Interviewer: The starting design is a nanobody against a PRC domain containing protein from Streptomyces.

Nanobody: QVQLVESGGGLVQPGGSLRLSCAASGFSLDDSNVLYVGWFRQAPGQGLEAVAAIFVASGNTYYADSVKGRFTISRDNSKNTLYLQMNSLRAEDTAVYYCAARILVDRYYGDTYDYWGQGTLVTVSS

Target: MWTAPEQLDGPLGDDVIGYDVQAPDGSVGPVVRLSPVPGFDHLVIDAGVWKFGRSVVVPAGMVTAVEHGERVIKVRCTREEIKDAPRFERDQDTGDLFYLRRLGAHYESLTAAAG

Folding the sequences together gives this model.
Amino acid sequence: MWTAPEQLDGPLGDDVIGYDVQAPDGSVGPVVRLSPVPGFDHLVIDAGVWKFGRSVVVPAGMVTAVEHGERVIKVRCTREEIKDAPRFERDQDTGDLFYLRRLGAHYESLTAAAG
Amino acid sequence: QVQLVESGGGLVQPGGSLRLSCAASGFSLDDSNVLYVGWFRQAPGQGLEAVAAIFVASGNTYYADSVKGRFTISRDNSKNTLYLQMNSLRAEDTAVYYCAARILVDRYYGDTYDYWGQGTLVTVSS
Repeated sequence: MWTAPEQLDGPLGDDVIGYDVQAPDGSVGPVVRLSPVPGFDHLVIDAGVWKFGRSVVVPAGMVTAVEHGERVIKVRCTREEIKDAPRFERDQDTGDLFYLRRLGAHYESLTAAAG
Repeated sequence: QVQLVESGGGLVQPGGSLRLSCAASGFSLDDSNVLYVGWFRQAPGQGLEAVAAIFVASGNTYYADSVKGRFTISRDNSKNTLYLQMNSLRAEDTAVYYCAARILVDRYYGDTYDYWGQGTLVTVSS
């Protein structure tokens, strides 16, 4: 869940900051930060255009493609699934392991349910 | 110093058109640190609503469902100006329209800052 798929064209690096994250049901927003927490690789995405100043977190294991020419990252989770995920406040550190474990449980439950 | 200055608002009849402009200074609209630029509006007694935006890295656009097919966001990078073409205006489009930009100010921590214009009033009335 937290490890990016190896079939991507290289690891997720800070060159993807600013890329547009696209879900199957539409654009989520630009990447603003990558995970600083080993073992919990994730993207922090600014969803402010459709969620009024909210940031969202998507585990790296949800990434299906990085398209550097288009400056787009594609994810398999939907915007609806992201909307239902546990949130963090804009000013809080994404290094909170309690939050990250709750987030992981959310996305793991979606993968099991989709089966 | 970052500034956004809107113009082009006014009184227009239903079915009419207006073109809003937003002159940016202190940053370039195509700068790699600009996450998005866009138009937001606030009708009397209501909250702020996103109308249209450009995600700067991809060039992809967003439109609220209520304006799709009627409004077009665009930019002229040589004039550092963002536009909103508003066609087939309706009374419910009456609002103060704001130009806004979200800028990444710290790539390491992912900190952003929002810049807003002062707003321009659009009134759609007979």

How does it sit?

Designer: Structures and binding effects alike are computed here, not measured. Numbering runs sequentially along each chain, with no antibody scheme. In the binder's CDR1 loop, L35 rests on target P30 and Y36 on target V49. In CDR2, F55 covers both, A53 and Y62 also meet V49, and S58 and N60 hydrogen bond to target D20. CDR3 reaches target D46 and R33.

Interviewer: Binder A57 lies against target R71. Does A to K at position 57 bring about stronger binding?

Designer: Yes, stronger binding is predicted, and this mutant becomes the current lead. The lysine runs along target G18, Y19 and R71 and hydrogen bonds to the backbone of D15 and I17. Its length probably lets it reach carbonyls that alanine cannot. Binder F55 and Y62 also pick up target W50, while A50, A53 and F55 leave target V49.

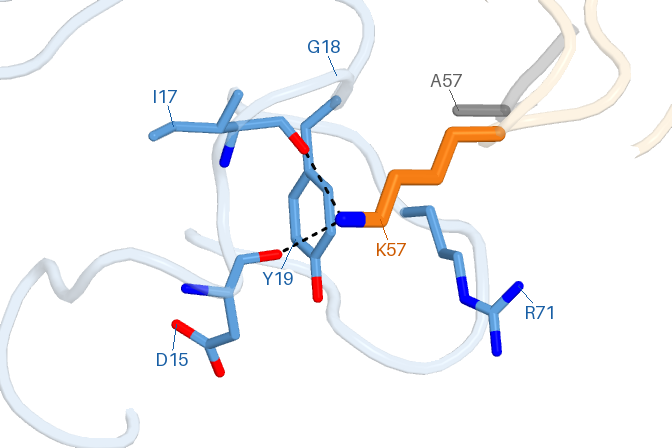
A to K at position 57, with the old side chain gray, the new one orange, and target D15, I17, G18, Y19 and R71 blue. In every panel, a dashed line is a polar contact in that particular model; the discussion ignores those that don't recur across predictions.

Interviewer: Predict the consequence for engagement of S to W at position 58, R to F at 102, Y to E at 109 and T to N at 112.

Designer: S58 now touches target R71, R102 forms a salt bridge with target D46, Y109 has a backbone hydrogen bond to target R33, and T112 grazes target V32 and D46. Engagement is probably far weaker. No reliable pose emerges, and no single edit can be blamed.

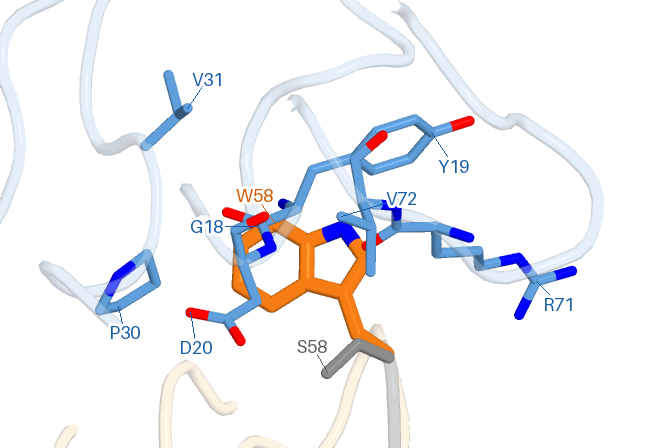
S to W at position 58, overlaid on the earlier pose near target D20 and R71.

Interviewer: Is R to L at position 102 alone, replacing the partner of target D46, likely to strengthen binding?

Designer: No, it probably weakens it. The binder sits differently, and the leucine only brushes target V49. The salt bridge seems to be lost with little in return.

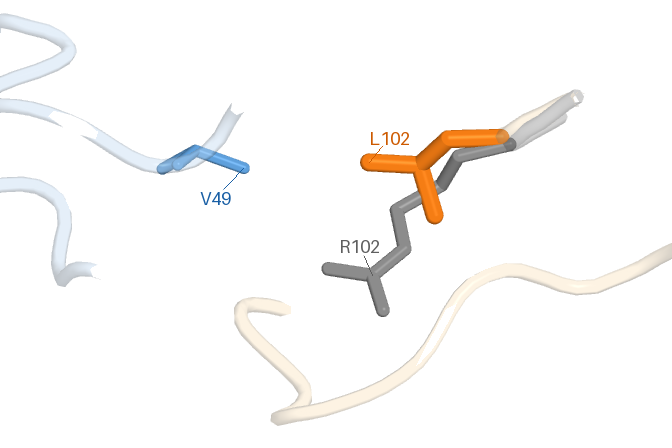
R to L at position 102 near target V49, with the old binder overlaid on the new pose.

Interviewer: Do R to D at position 102 and T to H at 112, beside target D46 and V32, give stronger binding than the current lead?

Designer: No, predicted binding weakens sharply, with no dependable pose. Aspartate may be repelled by target D46, though the histidine could contribute too.

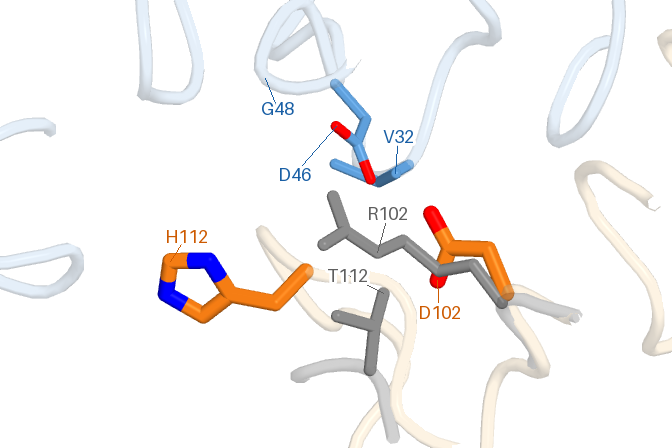
R to D at position 102 and T to H at 112, overlaid on the earlier pose near target V32 and D46.

Interviewer: What happens to engagement with S to G at position 58, R to T at 102, Y to F at 108 and Y to R at 109?

Designer: The serine meets target R71, the arginine D46, and both tyrosines R33, binder Y108 only faintly. Expect much weaker engagement. The placement is uncertain, so a lost salt bridge and repulsion from target R33 are only possible causes.

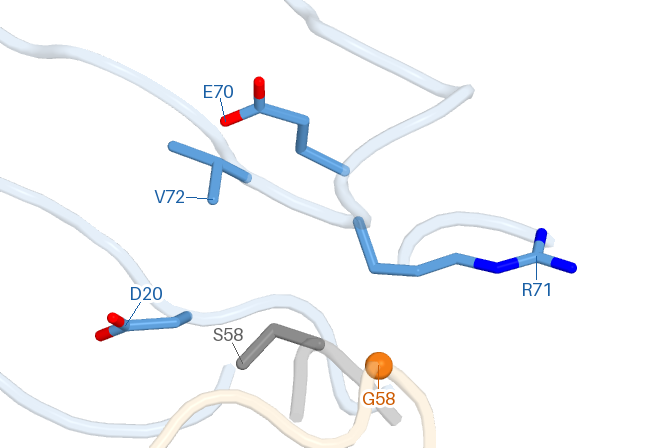
S to G at position 58, near target D20, E70, R71 and V72.

Interviewer: Binder L104 just grazes target I17 and V32. Is L to Y at position 104 likely to help binding?

Designer: No, it probably weakens it greatly, and no convincing pose remains. Such light contacts don't explain so large a loss. Perhaps the ring crowds the site or reshapes CDR3.

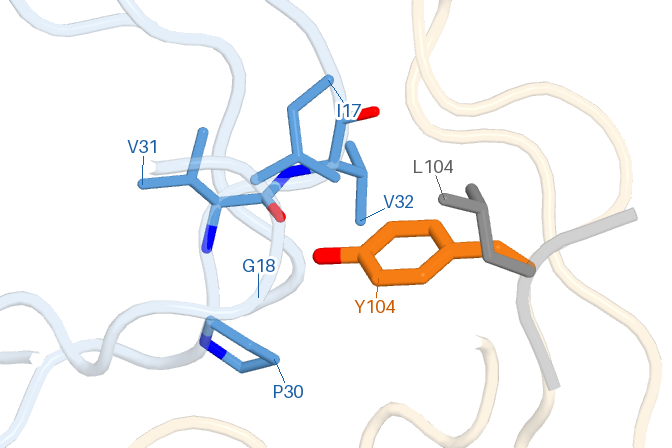
L to Y at position 104, overlaid on the earlier pose near target I17 and V32.

Interviewer: Binder D31 has no lasting target contact, and R102 still pairs with target D46. Do D to G at position 31 and R to F at 102 bring stronger binding?

Designer: Yes, modelled binding is stronger, and both edits enter the current lead. F102 and framework L48 lie against target F52, while binder Y36 now hydrogen bonds to target D46. Binder D111 no longer sits near the like charge of target D91, and the contacts with target W50 go. Aromatic packing plus a new partner for D46 may outweigh the salt bridge, but the glycine's share cannot be separated.

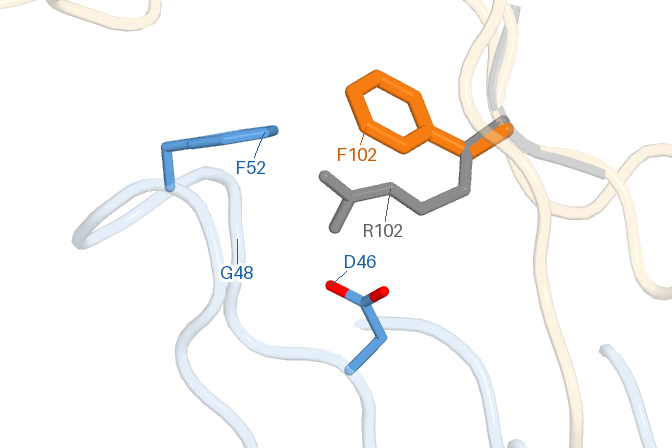
R to F at position 102, near target D46, G48 and F52.

Interviewer: Predict the effect of L to K at position 35, K to F at 57, N to Q at 60 and Y to R at 62.

Designer: L35 rests on target P30, while K57, N60 and Y62 hydrogen bond to target I17, D20 and V49 respectively. Engagement probably falls steeply, and the binder cannot be placed with confidence. Putting charges against nonpolar P30 and V49 is one plausible cause.

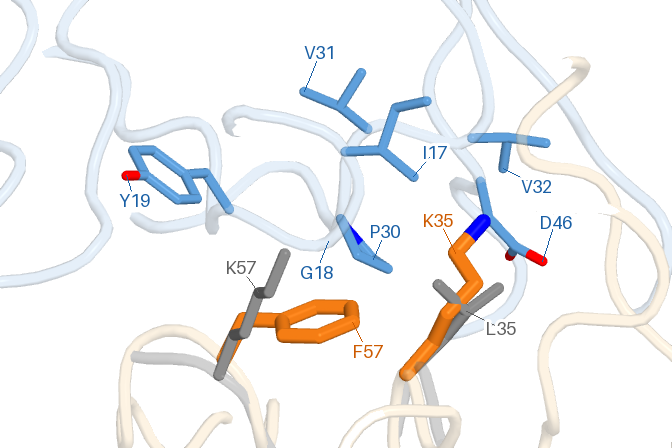
K to F at position 57 and L to K at 35, overlaid on the earlier pose near target I17, Y19 and P30.

Interviewer: Binder D111 makes no consistent target contact. Is D to Y at position 111 likely to strengthen binding?

Designer: No, it probably weakens it. The tyrosine finds no regular partner either, so the contacts leave this unexplained.

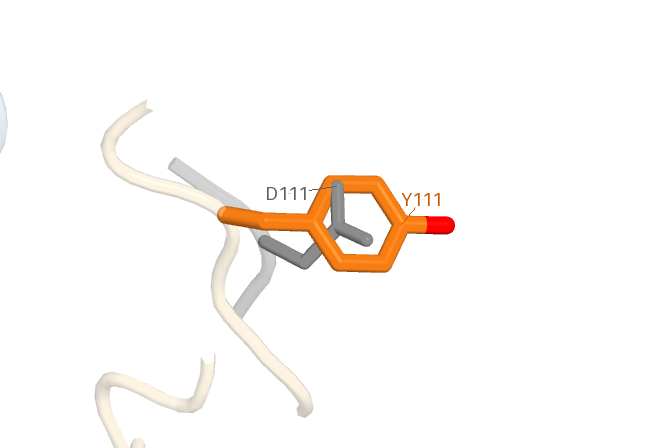
D to Y at position 111, with no target residue close enough to draw.

Interviewer: K57 bonds to the backbone of target I17, and N60 to target D20. Do K to D at position 57 and N to P at 60 improve binding?

Designer: No, computed binding is far weaker, without a trustworthy pose. Neither new side chain would normally donate those hydrogen bonds, and proline may also distort CDR2.

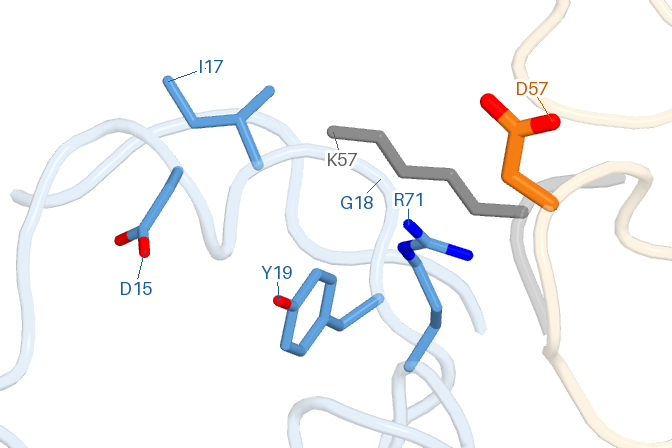
K to D at position 57, overlaid on the earlier pose near target D15, I17 and R71.

Interviewer: How does engagement respond to K to L at position 57, R to K at 107, G to W at 110 and D to W at 114?

Designer: K57 holds the target I17 backbone, R107 skims target D14 and I17, G110 skims target V32, and D114 meets target F52. Engagement is probably weaker. L57 keeps target G18 and R71 but loses the hydrogen bond, K107 brushes target D14, and the tryptophans reach target R33 and F52. Binder F102 shifts from F52 to target D46, and Y36 leaves target V49. The added bulk apparently fails to repay these losses.

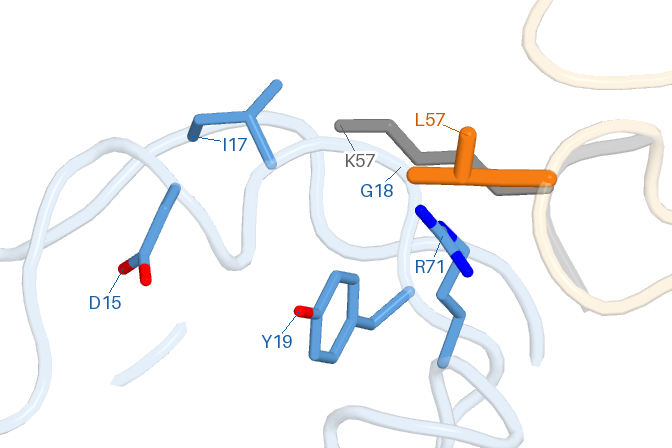
K to L at position 57, near target I17, G18 and R71.

Interviewer: Are Y to M at position 36, F to Y at 55, N to W at 60 and T to W at 112 likely to strengthen binding?

Designer: Y36 touches target P30, D46 and V49, and F55 spans target D20, S27, G29, P30 and V49. N60 bonds to target D20, and T112 grazes target V32. Binding is probably much weaker, with no credible pose. The tryptophans may be too large, and two hydrogen bonds are put at risk.

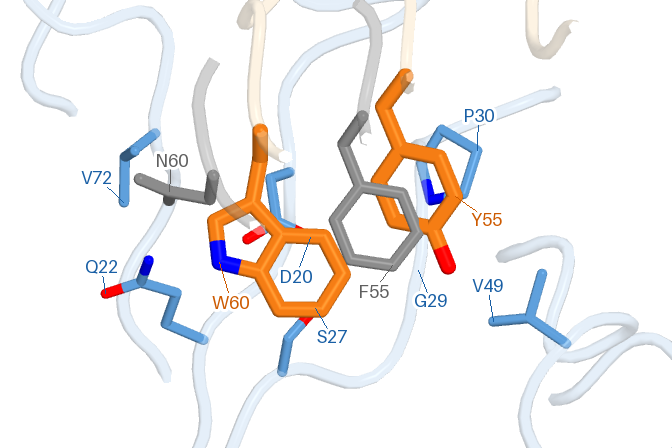
F to Y at position 55 and N to W at 60, near target D20, P30 and V49.

Interviewer: Does L to N at position 35, which sits on target P30, bring stronger binding?

Designer: No, predicted binding drops heavily, and the pose becomes uncertain. This lone edit suggests that the proline ring needs a nonpolar partner, though leucine may also support the shape of CDR1.

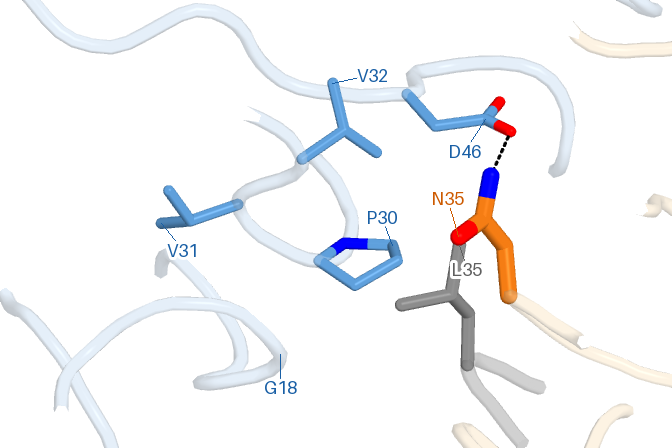
L to N at position 35, near target P30, V31 and V32.

Interviewer: Predict the consequence of K to A at position 57, F to L at 102, D to Y at 111 and D to T at 114.

Designer: K57 bonds to target I17, F102 and D114 touch target F52, and D111 has no regular partner. Engagement is probably stronger, and all four edits join the current lead. A57 meets target R71, L102 target D46 and T114 target F52, while Y111 grazes target D91. Binder S58 regains its bond to target D20 and T112 settles on target V32, although Y36 leaves target D46 and V49.

Removing two negative charges may suit this acidic surface. Yet A57, L102 and Y111 each rank lower in earlier single comparisons, so the gain seems to depend on context, and T114 is never tested alone.

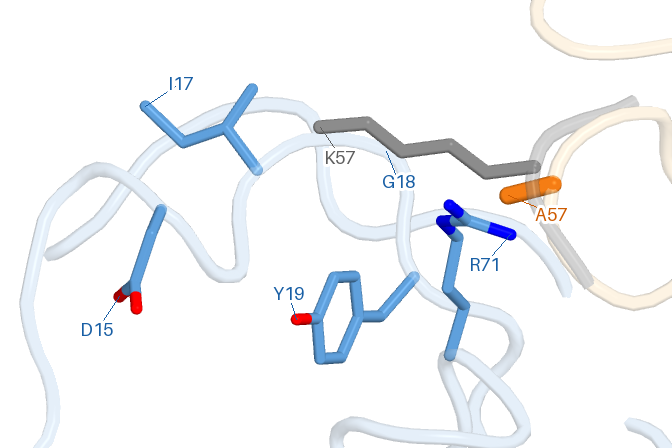
K to A at position 57, near target I17, Y19 and R71.

Interviewer: F55 covers the patch around target P30, and Y109 makes a backbone bond to target R33. Are F to I at position 55 and Y to L at 109 likely to strengthen binding?

Designer: No, they are probably neutral, so the current lead stays. I55 keeps only target D20 and P30, and L109 barely reaches target R33. Binder Y36 returns to target V49, which may compensate.

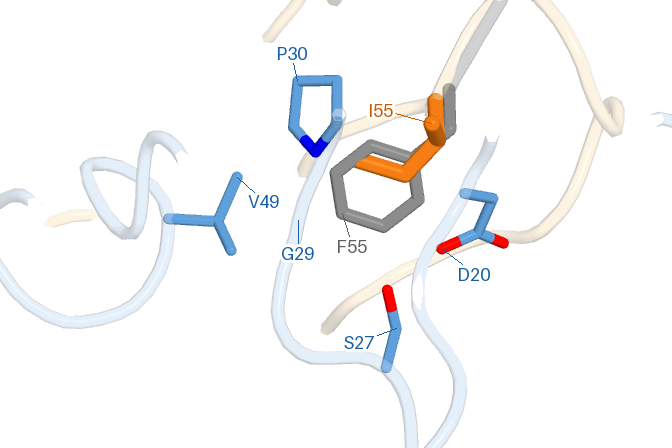
F to I at position 55, near target D20, P30 and V49.

Interviewer: S58 bonds to target D20, and G110 skims target V32 and R33. Do S to K at position 58 and G to W at 110 give stronger binding?

Designer: No, binding is expected to be far weaker, and no clear pose is found. Lysine's charge suits an aspartate, but it may be too long here, or tryptophan may strain CDR3.

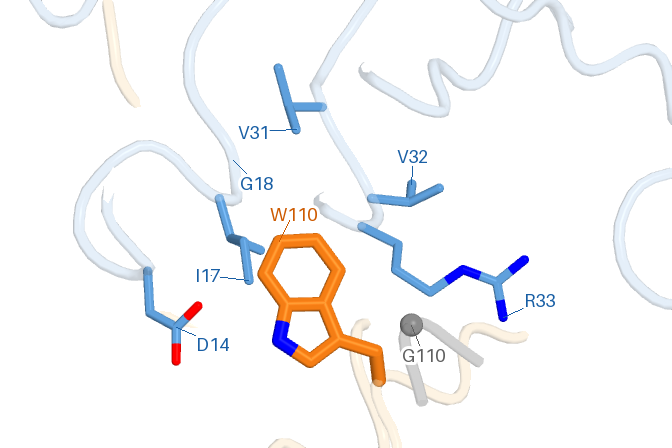
G to W at position 110, overlaid on the earlier pose near target V32 and R33.

Interviewer: What do you predict for L to E at position 35, F to K at 55, R to W at 107 and T to W at 112?

Designer: L35 and F55 share target P30, R107 lies on target I17, and T112 on target V32. Engagement is probably far weaker. With the pose in doubt, burying charges at P30 is a reasonable suspect, as is crowding in CDR3.

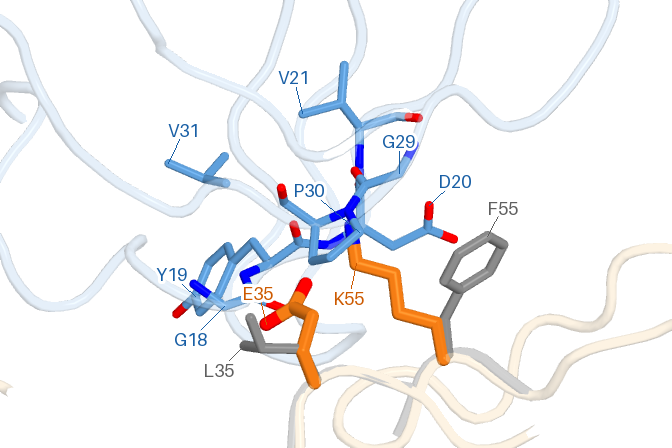
F to K at position 55 and L to E at 35, overlaid on the earlier pose near target D20 and P30.

Interviewer: Are Y to N at position 36, Y to R at 62, L to Y at 102 and G to A at 110 likely to strengthen binding?

Designer: Y36 meets target P30, Y62 holds target V49 and its backbone, L102 touches target D46, and G110 skims target V32 and R33. Binding probably weakens greatly, leaving no reliable pose. Losing the rings over P30 and V49 could account for it, but no edit is isolated.

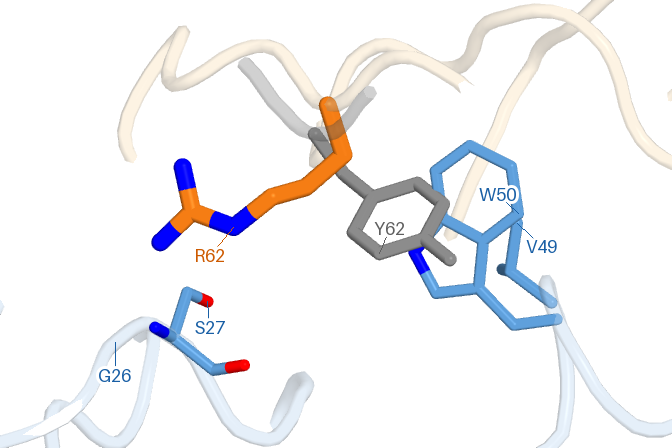
Y to R at position 62, near target S27, V49 and W50.

Interviewer: Which design comes out best?

Designer: The current lead, which differs from the start by D to G at position 31, R to L at 102, D to Y at 111 and D to T at 114. Its predicted binding is far better than the start's, with moderate confidence in the interface.

Its sequence: QVQLVESGGGLVQPGGSLRLSCAASGFSLDGSNVLYVGWFRQAPGQGLEAVAAIFVASGNTYYADSVKGRFTISRDNSKNTLYLQMNSLRAEDTAVYYCAALILVDRYYGYTYTYWGQGTLVTVSS

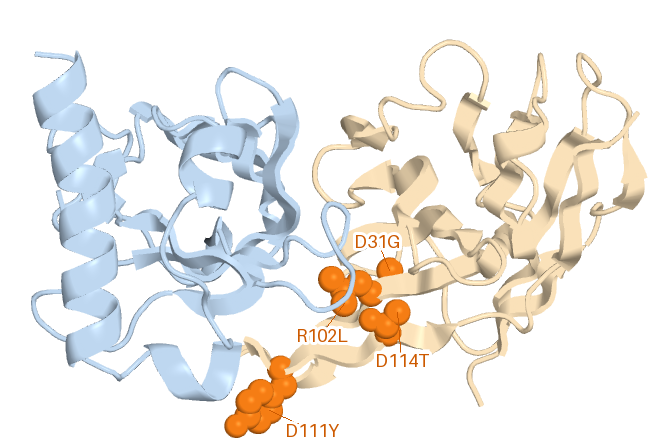
The whole final complex, with the target pale blue, the binder pale orange, and side chains that differ from the start as orange spheres.

Interviewer: So what does this target want from a binder?

Designer: The predictions favor nonpolar or aromatic cover for target P30 and V49, from binder L35, Y36, F55 and Y62. The evidence is clearest for L35, and isoleucine appears tolerable at 55. They favor small hydrogen bond donors at 58 and 60, facing target D20, although these are only edited alongside other positions. At 57, lysine helps alone, while alanine serves in the best combination.

Target F52 is covered by binder L48, T114 and W116, and binder R107, Y109 and T112 hold target I17, R33 and V32. Position 102 can trade its salt bridge for a hydrophobic side chain, but the gains come only with accompanying edits.

The predictions argue against a polar residue at 35 and tyrosine at 104. With less certainty about individual edits, they also discourage charges at 55 or 62, aspartate at 57 or 102, and tryptophan at 58, 60, 110 or 112.